Q: The target is carboxymuconolactone decarboxylase from Actinomycetes: MSLTEQGSSAQGSSAQGSSAQGGSAQGSSARRLAGEEVVREMLGADFLHRSMAGPADGPPGPGADLARLALEQCYGDIWTRPGLDRRSRSLITLGILMAQGRPAELRNHVRGALGNGLTPEEILEATLHSAPYVGLPAAGQAFATATETLKEPGH

The starting design is a 94-residue minibinder: GDERRRELGERLEELADALKRIEGDEEAFAEIMAEALEVLSEAAEEFGDERSRELRELLDELREAARSPPLDRRIQRYFITMLRAAARSVLGDR

This is the structural model for those sequences.
Amino acid sequence: MSLTEQGSSAQGSSAQGSSAQGGSAQGSSARRLAGEEVVREMLGADFLHRSMAGPADGPPGPGADLARLALEQCYGDIWTRPGLDRRSRSLITLGILMAQGRPAELRNHVRGALGNGLTPEEILEATLHSAPYVGLPAAGQAFATATETLKEPGH
Amino acid sequence: GDERRRELGERLEELADALKRIEGDEEAFAEIMAEALEVLSEAAEEFGDERSRELRELLDELREAARSPPLDRRIQRYFITMLRAAARSVLGDR
Repeated sequence: MSLTEQGSSAQGSSAQGSSAQGGSAQGSSARRLAGEEVVREMLGADFLHRSMAGPADGPPGPGADLARLALEQCYGDIWTRPGLDRRSRSLITLGILMAQGRPAELRNHVRGALGNGLTPEEILEATLHSAPYVGLPAAGQAFATATETLKEPGH
Repeated sequence: GDERRRELGERLEELADALKRIEGDEEAFAEIMAEALEVLSEAAEEFGDERSRELRELLDELREAARSPPLDRRIQRYFITMLRAAARSVLGDR
């Protein structure tokens, strides 16, 4: 089970993609272009194409729609907003994923946190910080997942 | 043609890089963004309906956002990301 199958970053919300204004641009919009650039900056072009843009351009249906919505709404609309910097947004996202017990998504966002300028030491400190709020078993799992992800040489 | 598209896309990349280097300089921001909006407008005219539409949407968003000068680096990051997205669309590096 790879990153793509085990809770890929396409777990955002969905929209039915064929009814965009103008009828022909459901998969290509300013929001999507911005979201793709955010993912490329955080996670690199290979992850963008394999795990988000590729699925978003796949066969019509809920899977493609989820990927498209993640690019447009999560990354294009929210991650671009200036109200919090990207490093702070990564820390919030890591905390939520640790609480929910989502190891595949946590691995993705550990990699994204590095892309947003967090150090490995800061990421591991965040797992420790979570312990009083998510409980020691969940924090321990998060630490192990982050440690394994931080040891990977890349993909 | 291809040469003009390349020139416009490369200029958008240069302008995004220029934004990255400034630090709280509202005059420099305004000058860079004024050129970026002109380049983006010209790029939108270079393409067919679909890509031209994408670029016009970006242009409209950037015009609106640029009416409020950036107060900090987070606002600058937004403009850098959007100009790089536009450049990637113009150059065909999706």

Where do they meet?

A: The site includes a helical stretch of the target from A30 to E41, the loop just before it, and a patch from T80 to R86. The starting binder faces these with helices 3 and 4. All structures and effects here come from computational prediction of the interface, not from measurement.

Q: With the starting design as the template, what does binder swap R74→I do in round 1?

A: Predicted binding is reduced. In helix 4, R74 hydrogen-bonds to the backbone of target P82 and G83 and rests against P82 and D85. An isoleucine side chain cannot make those bonds, but the variant has no reliable placement on the target, so the cause is uncertain. The template keeps R74.

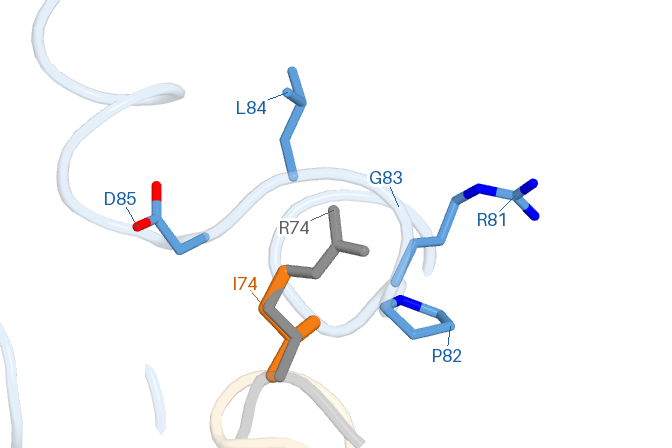
Binder swap R74→I near target P82, G83 and D85, with the old side chain gray, the new one orange and target residues blue. These views use one predicted model apiece and draw its polar contacts as dashes; the text counts only contacts that most of the models share.

Q: How does M82→W fare in round 2?

A: The modelled interaction gets weaker, so the swap is dropped. Binder M82, in helix 4, lies against target A34. No dependable pose emerges with tryptophan, whose rigid rings may not fit a space that suits flexible methionine.

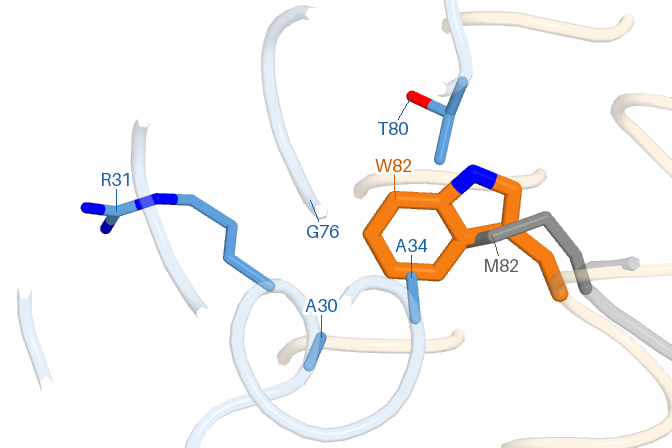
Binder swap M82→W near target A30, A34 and T80.

Q: Round 3 pairs L58→I with M82→V. What happens?

A: Predicted affinity is lower, and neither is kept. L58 in binder helix 3 sits against target A30, and binder M82 against target A34. Both replacements branch close to the backbone, which could disturb the helices or their packing. The variant's position is unresolved, and neither swap can be blamed alone.

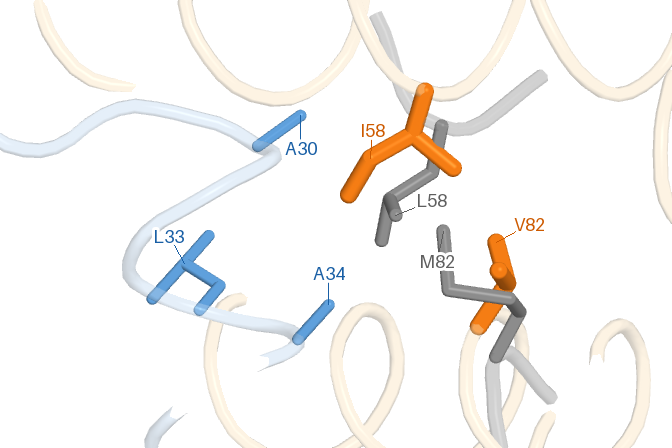
Binder swaps L58→I and M82→V near target A30, L33 and A34.

Q: What about E61→Y in round 4?

A: It reduces predicted binding, so E61 stays. This helix 3 glutamate only grazes target A30 and R31, and the tyrosine variant cannot be placed with confidence. Such faint starting contacts do not explain the loss.

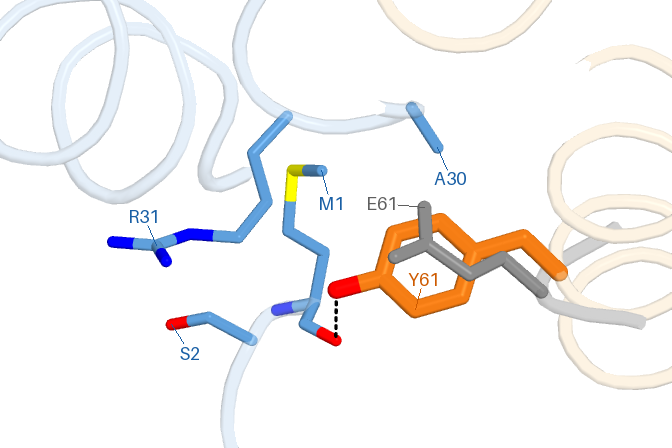
Binder swap E61→Y near target A30 and R31.

Q: Round 5 brings E50→Q and R94→L. What is the result?

A: The pair weakens the modelled interaction and is discarded. E50 in binder helix 3 has no lasting contact, while R94 at the binder's tail only brushes target E36, R40 and H49. Both swaps remove a charge, but with no trustworthy pose for the variant, the contacts offer no clear reason.

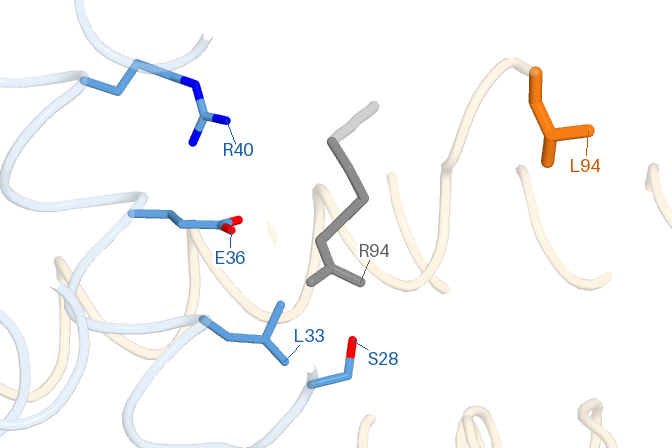
Binder swap R94→L, overlaid on the template's pose, near target L33, E36 and R40.

Q: And R84→K with A85→Y in round 6?

A: Predicted affinity comes out lower, leaving the template as it is. In helix 4, both R84 and A85 lean on target E37, and A85 also meets target L33. The new contacts are uncertain. Tyrosine may crowd the target helix where alanine fits, though the shorter reach of lysine could also matter.

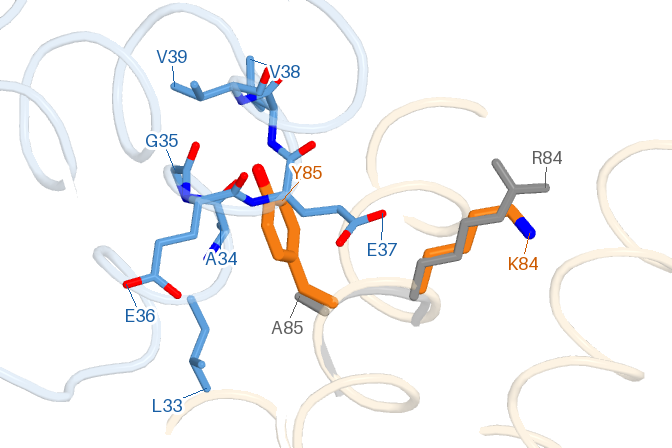
Binder swaps R84→K and A85→Y, overlaid on the template's pose, near target L33, A34 and E37.

Q: What does E54→A do in round 7?

A: Predicted binding is improved. E54 in binder helix 3 lies against target S28 and L33, whereas alanine meets target S29. Nearby, binder E57 gains packing against target A30. A small, uncharged side chain may let the helix settle better where the target's loop becomes a helix. A54 joins the template.

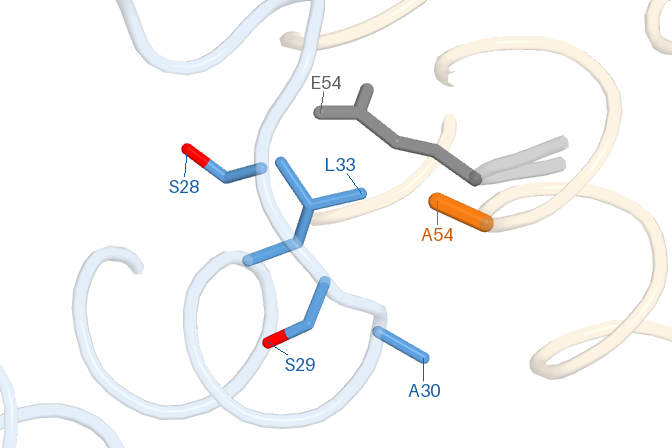
Binder swap E54→A near target S28, S29, A30 and L33.

Q: Round 8 combines A54→E with R77→T. How does that compare?

A: The modelled interaction is weaker than the template's, so A54 and R77 remain. The first swap undoes the alanine that touches target S29. The second removes a helix 4 arginine that forms a salt bridge with target E41 and lies along target R86 despite their like charges. The variant has no reliable pose, and the reversal alone might explain the loss.

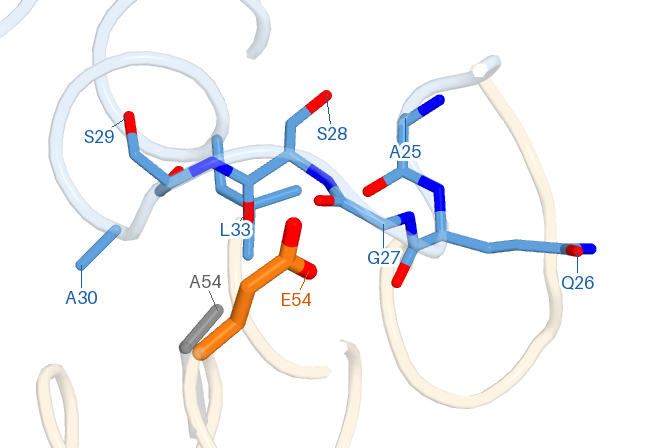
Binder swap A54→E, overlaid on the template's pose, near target S28, S29 and L33.

Q: What comes of E61→F and P69→Y in round 9?

A: Predicted affinity is much higher, and both enter the template. Binder E61, which by now forms a salt bridge with target R31, gives way to a ring that rests on A30 and R31. In a binder loop, P69 has no stable contact, but tyrosine reaches target P82. Binder Y78 also gains contact with P82, while binder R74 loses its hydrogen bond to that residue's backbone.

Aromatic rings pack well against proline and the hydrocarbon part of arginine, so either swap could contribute. Tyrosine at 61 fares differently in round 4, perhaps because of its hydroxyl, the different template or the absence of Y69.

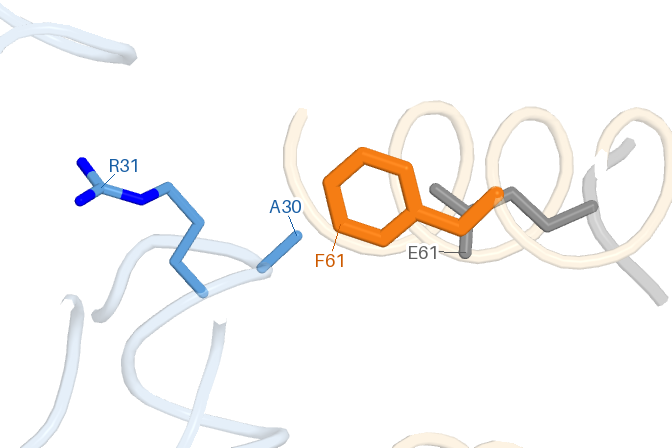
Binder swap E61→F near target A30 and R31.

Q: Round 10 tries V39→L with M82→F. What follows?

A: Predicted binding is greatly reduced, and both are dropped. V39 in binder helix 2 makes no consistent contact, while binder M82 now touches target A34 and T80. The variant finds no convincing pose. Together with rounds 2 and 3, this suggests that methionine's slender shape suits the spot, although L39 could be disturbing the binder's own fold.

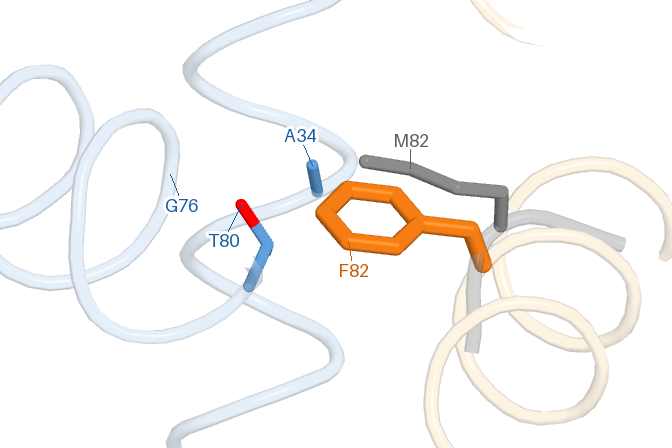
Binder swap M82→F, overlaid on the template's pose, near target A34, G76 and T80.

Q: How about E57→R and F61→S in round 11?

A: The modelled interaction gets far weaker, so the template stands. Binder E57 and F61 both cover target A30, and F61 extends to target R31. Serine offers little packing surface, and arginine could be repelled by R31. Both ideas are inferences, since the swaps come together and the pose is uncertain.

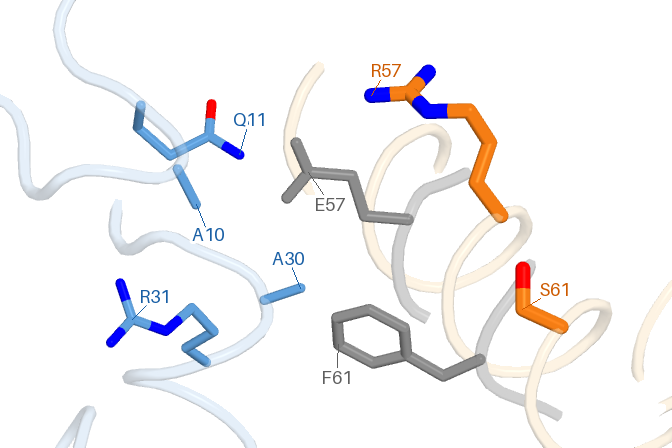
Binder swaps E57→R and F61→S, overlaid on the template's pose, near target A30 and R31.

Q: In round 12 the swaps are A54→L and Y78→H. What is their effect?

A: They give much lower predicted affinity and are not kept. Binder A54 now only skims target S28 to A30 and L33, while Y78 in helix 4 lies over target T80 and P82. With no credible pose to inspect, leucine may be too bulky, histidine too small and polar, or both.

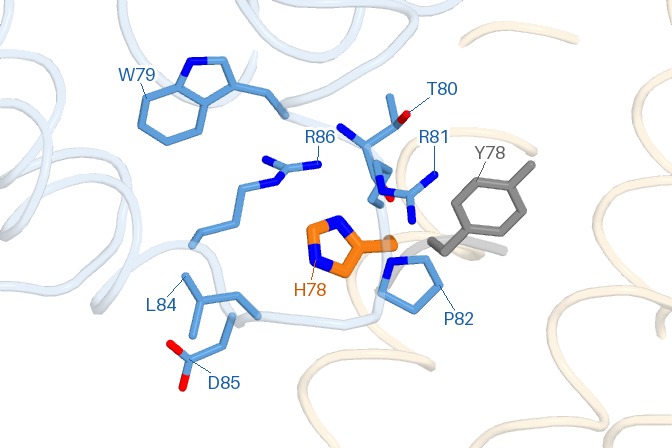
Binder swap Y78→H, overlaid on the template's pose, near target T80, P82 and R86.

Q: What happens with R74→G and I75→L in round 13?

A: The modelled interaction gets stronger, and the template takes both. Beforehand, both helix 4 residues press on target P82, and R74 hydrogen-bonds to the backbone of target G83. G74 and L75 hardly reach P82, but binder Y69 gains a hydrogen bond to target R81. The pair may give that loop room to adjust. R74 is evidently dispensable here, so the loss in round 1 may reflect isoleucine's shape or the earlier template.

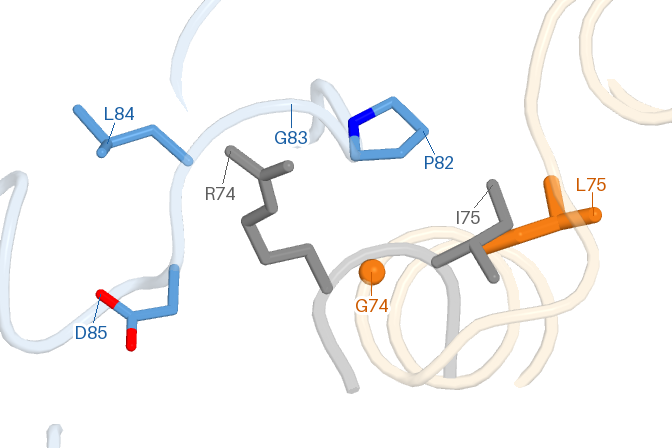
Binder swaps R74→G and I75→L near target P82, G83 and D85.

Q: Round 14 pairs L58→F with R77→Q. How does it fare?

A: Predicted binding is sharply reduced, so neither carries forward. Binder L58 rests on target A30, and binder R77 pairs with target E41. Phenylalanine could overfill the first contact, and neutral glutamine cannot keep the salt bridge. The variant's placement is unclear, as is each swap's share of the loss.

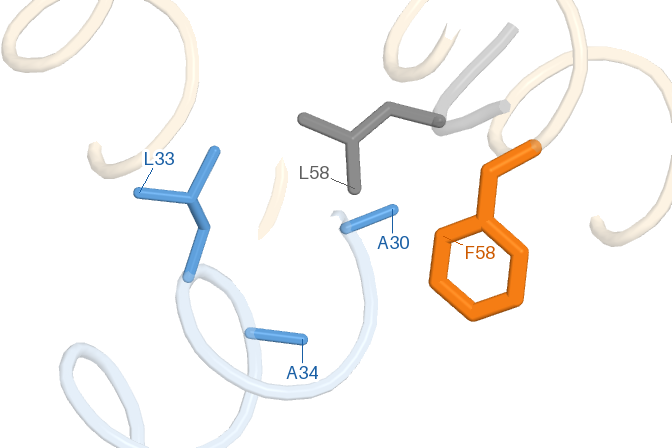
Binder swap L58→F, overlaid on the template's pose, near target A30, L33 and A34.

Q: And Y69→V in round 15?

A: Predicted affinity is far lower, and Y69 stays. This loop tyrosine hydrogen-bonds to target R81 and lies against target P82, whereas the valine variant has no dependable pose. As a lone swap, it shows that the position matters, probably because valine lacks the reach, ring and hydroxyl for those contacts.

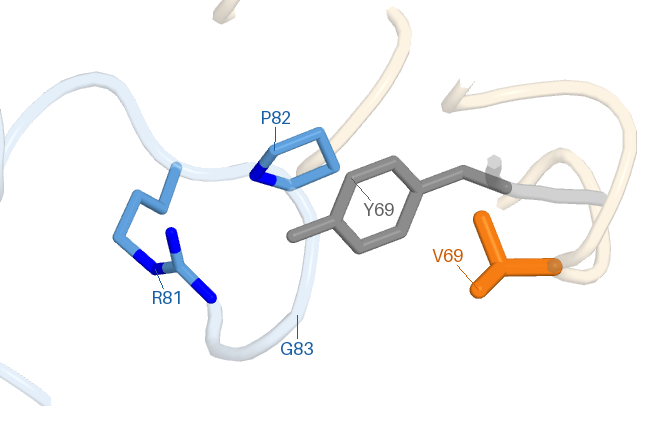
Binder swap Y69→V, overlaid on the template's pose, near target R81, P82 and G83.

Q: What do binder swaps D2→R and A34→E do in round 16?

A: Predicted binding is essentially unchanged, and the template is retained. These positions, in binder helices 1 and 2, have no persistent target contact before or after, which probably explains why their charges matter so little.

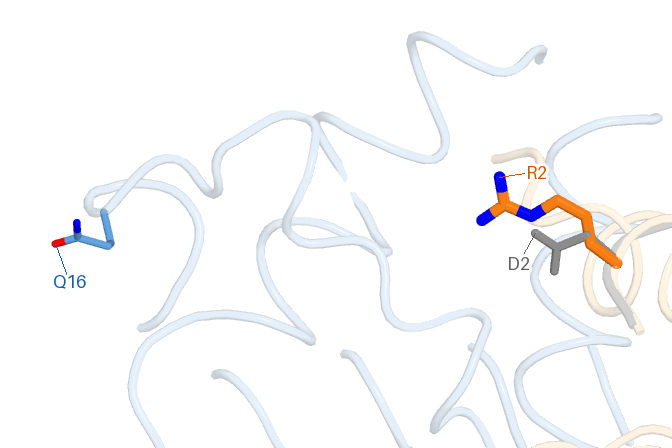
Binder swap D2→R with target Q16.

Q: Which design is best overall?

A: The template from round 13, carrying E54→A, E61→F, P69→Y, R74→G and I75→L. Its predicted affinity is much higher than the starting design's, and its interface is modelled with confidence.

Its sequence is: GDERRRELGERLEELADALKRIEGDEEAFAEIMAEALEVLSEAAEEFGDERSRALRELLDFLREAARSYPLDRGLQRYFITMLRAAARSVLGDR

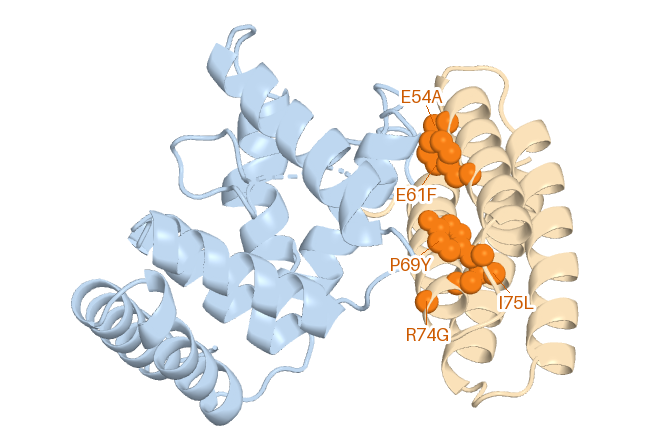
The whole final complex, with the target pale blue, the binder pale orange and side chains that differ from the start as orange spheres.

Q: What does this target want from a binder?

A: The predictions favor aromatic side chains around target T80 to P82. The clearest case is binder Y69, which supplies both packing and a hydrogen bond, with Y78 alongside. In that setting, glycine at binder position 74 and leucine at 75 are favored as a pair.

Near target S29 to R31, they favor a small residue at binder position 54, with E57, L58 and F61 covering target A30. Along the target helix, binder M82 supplies a flexible nonpolar chain against A34, and the binder's small A85 and S89 meet target L33. The target's acidic residues take positive or polar partners: E41 pairs with binder R77 and T81, E37 with binder R88, and E36 with binder R94. None of those partners is tested alone.

Single swaps argue against tryptophan at binder position 82 and valine at 69 and, in the starting design, against isoleucine at 74 and tyrosine at 61. Paired swaps suggest, less firmly, avoiding extra bulk at 54, 58 and 85, other replacements for M82, smaller polar residues in place of F61 or Y78, and loss of the positive charge at 77.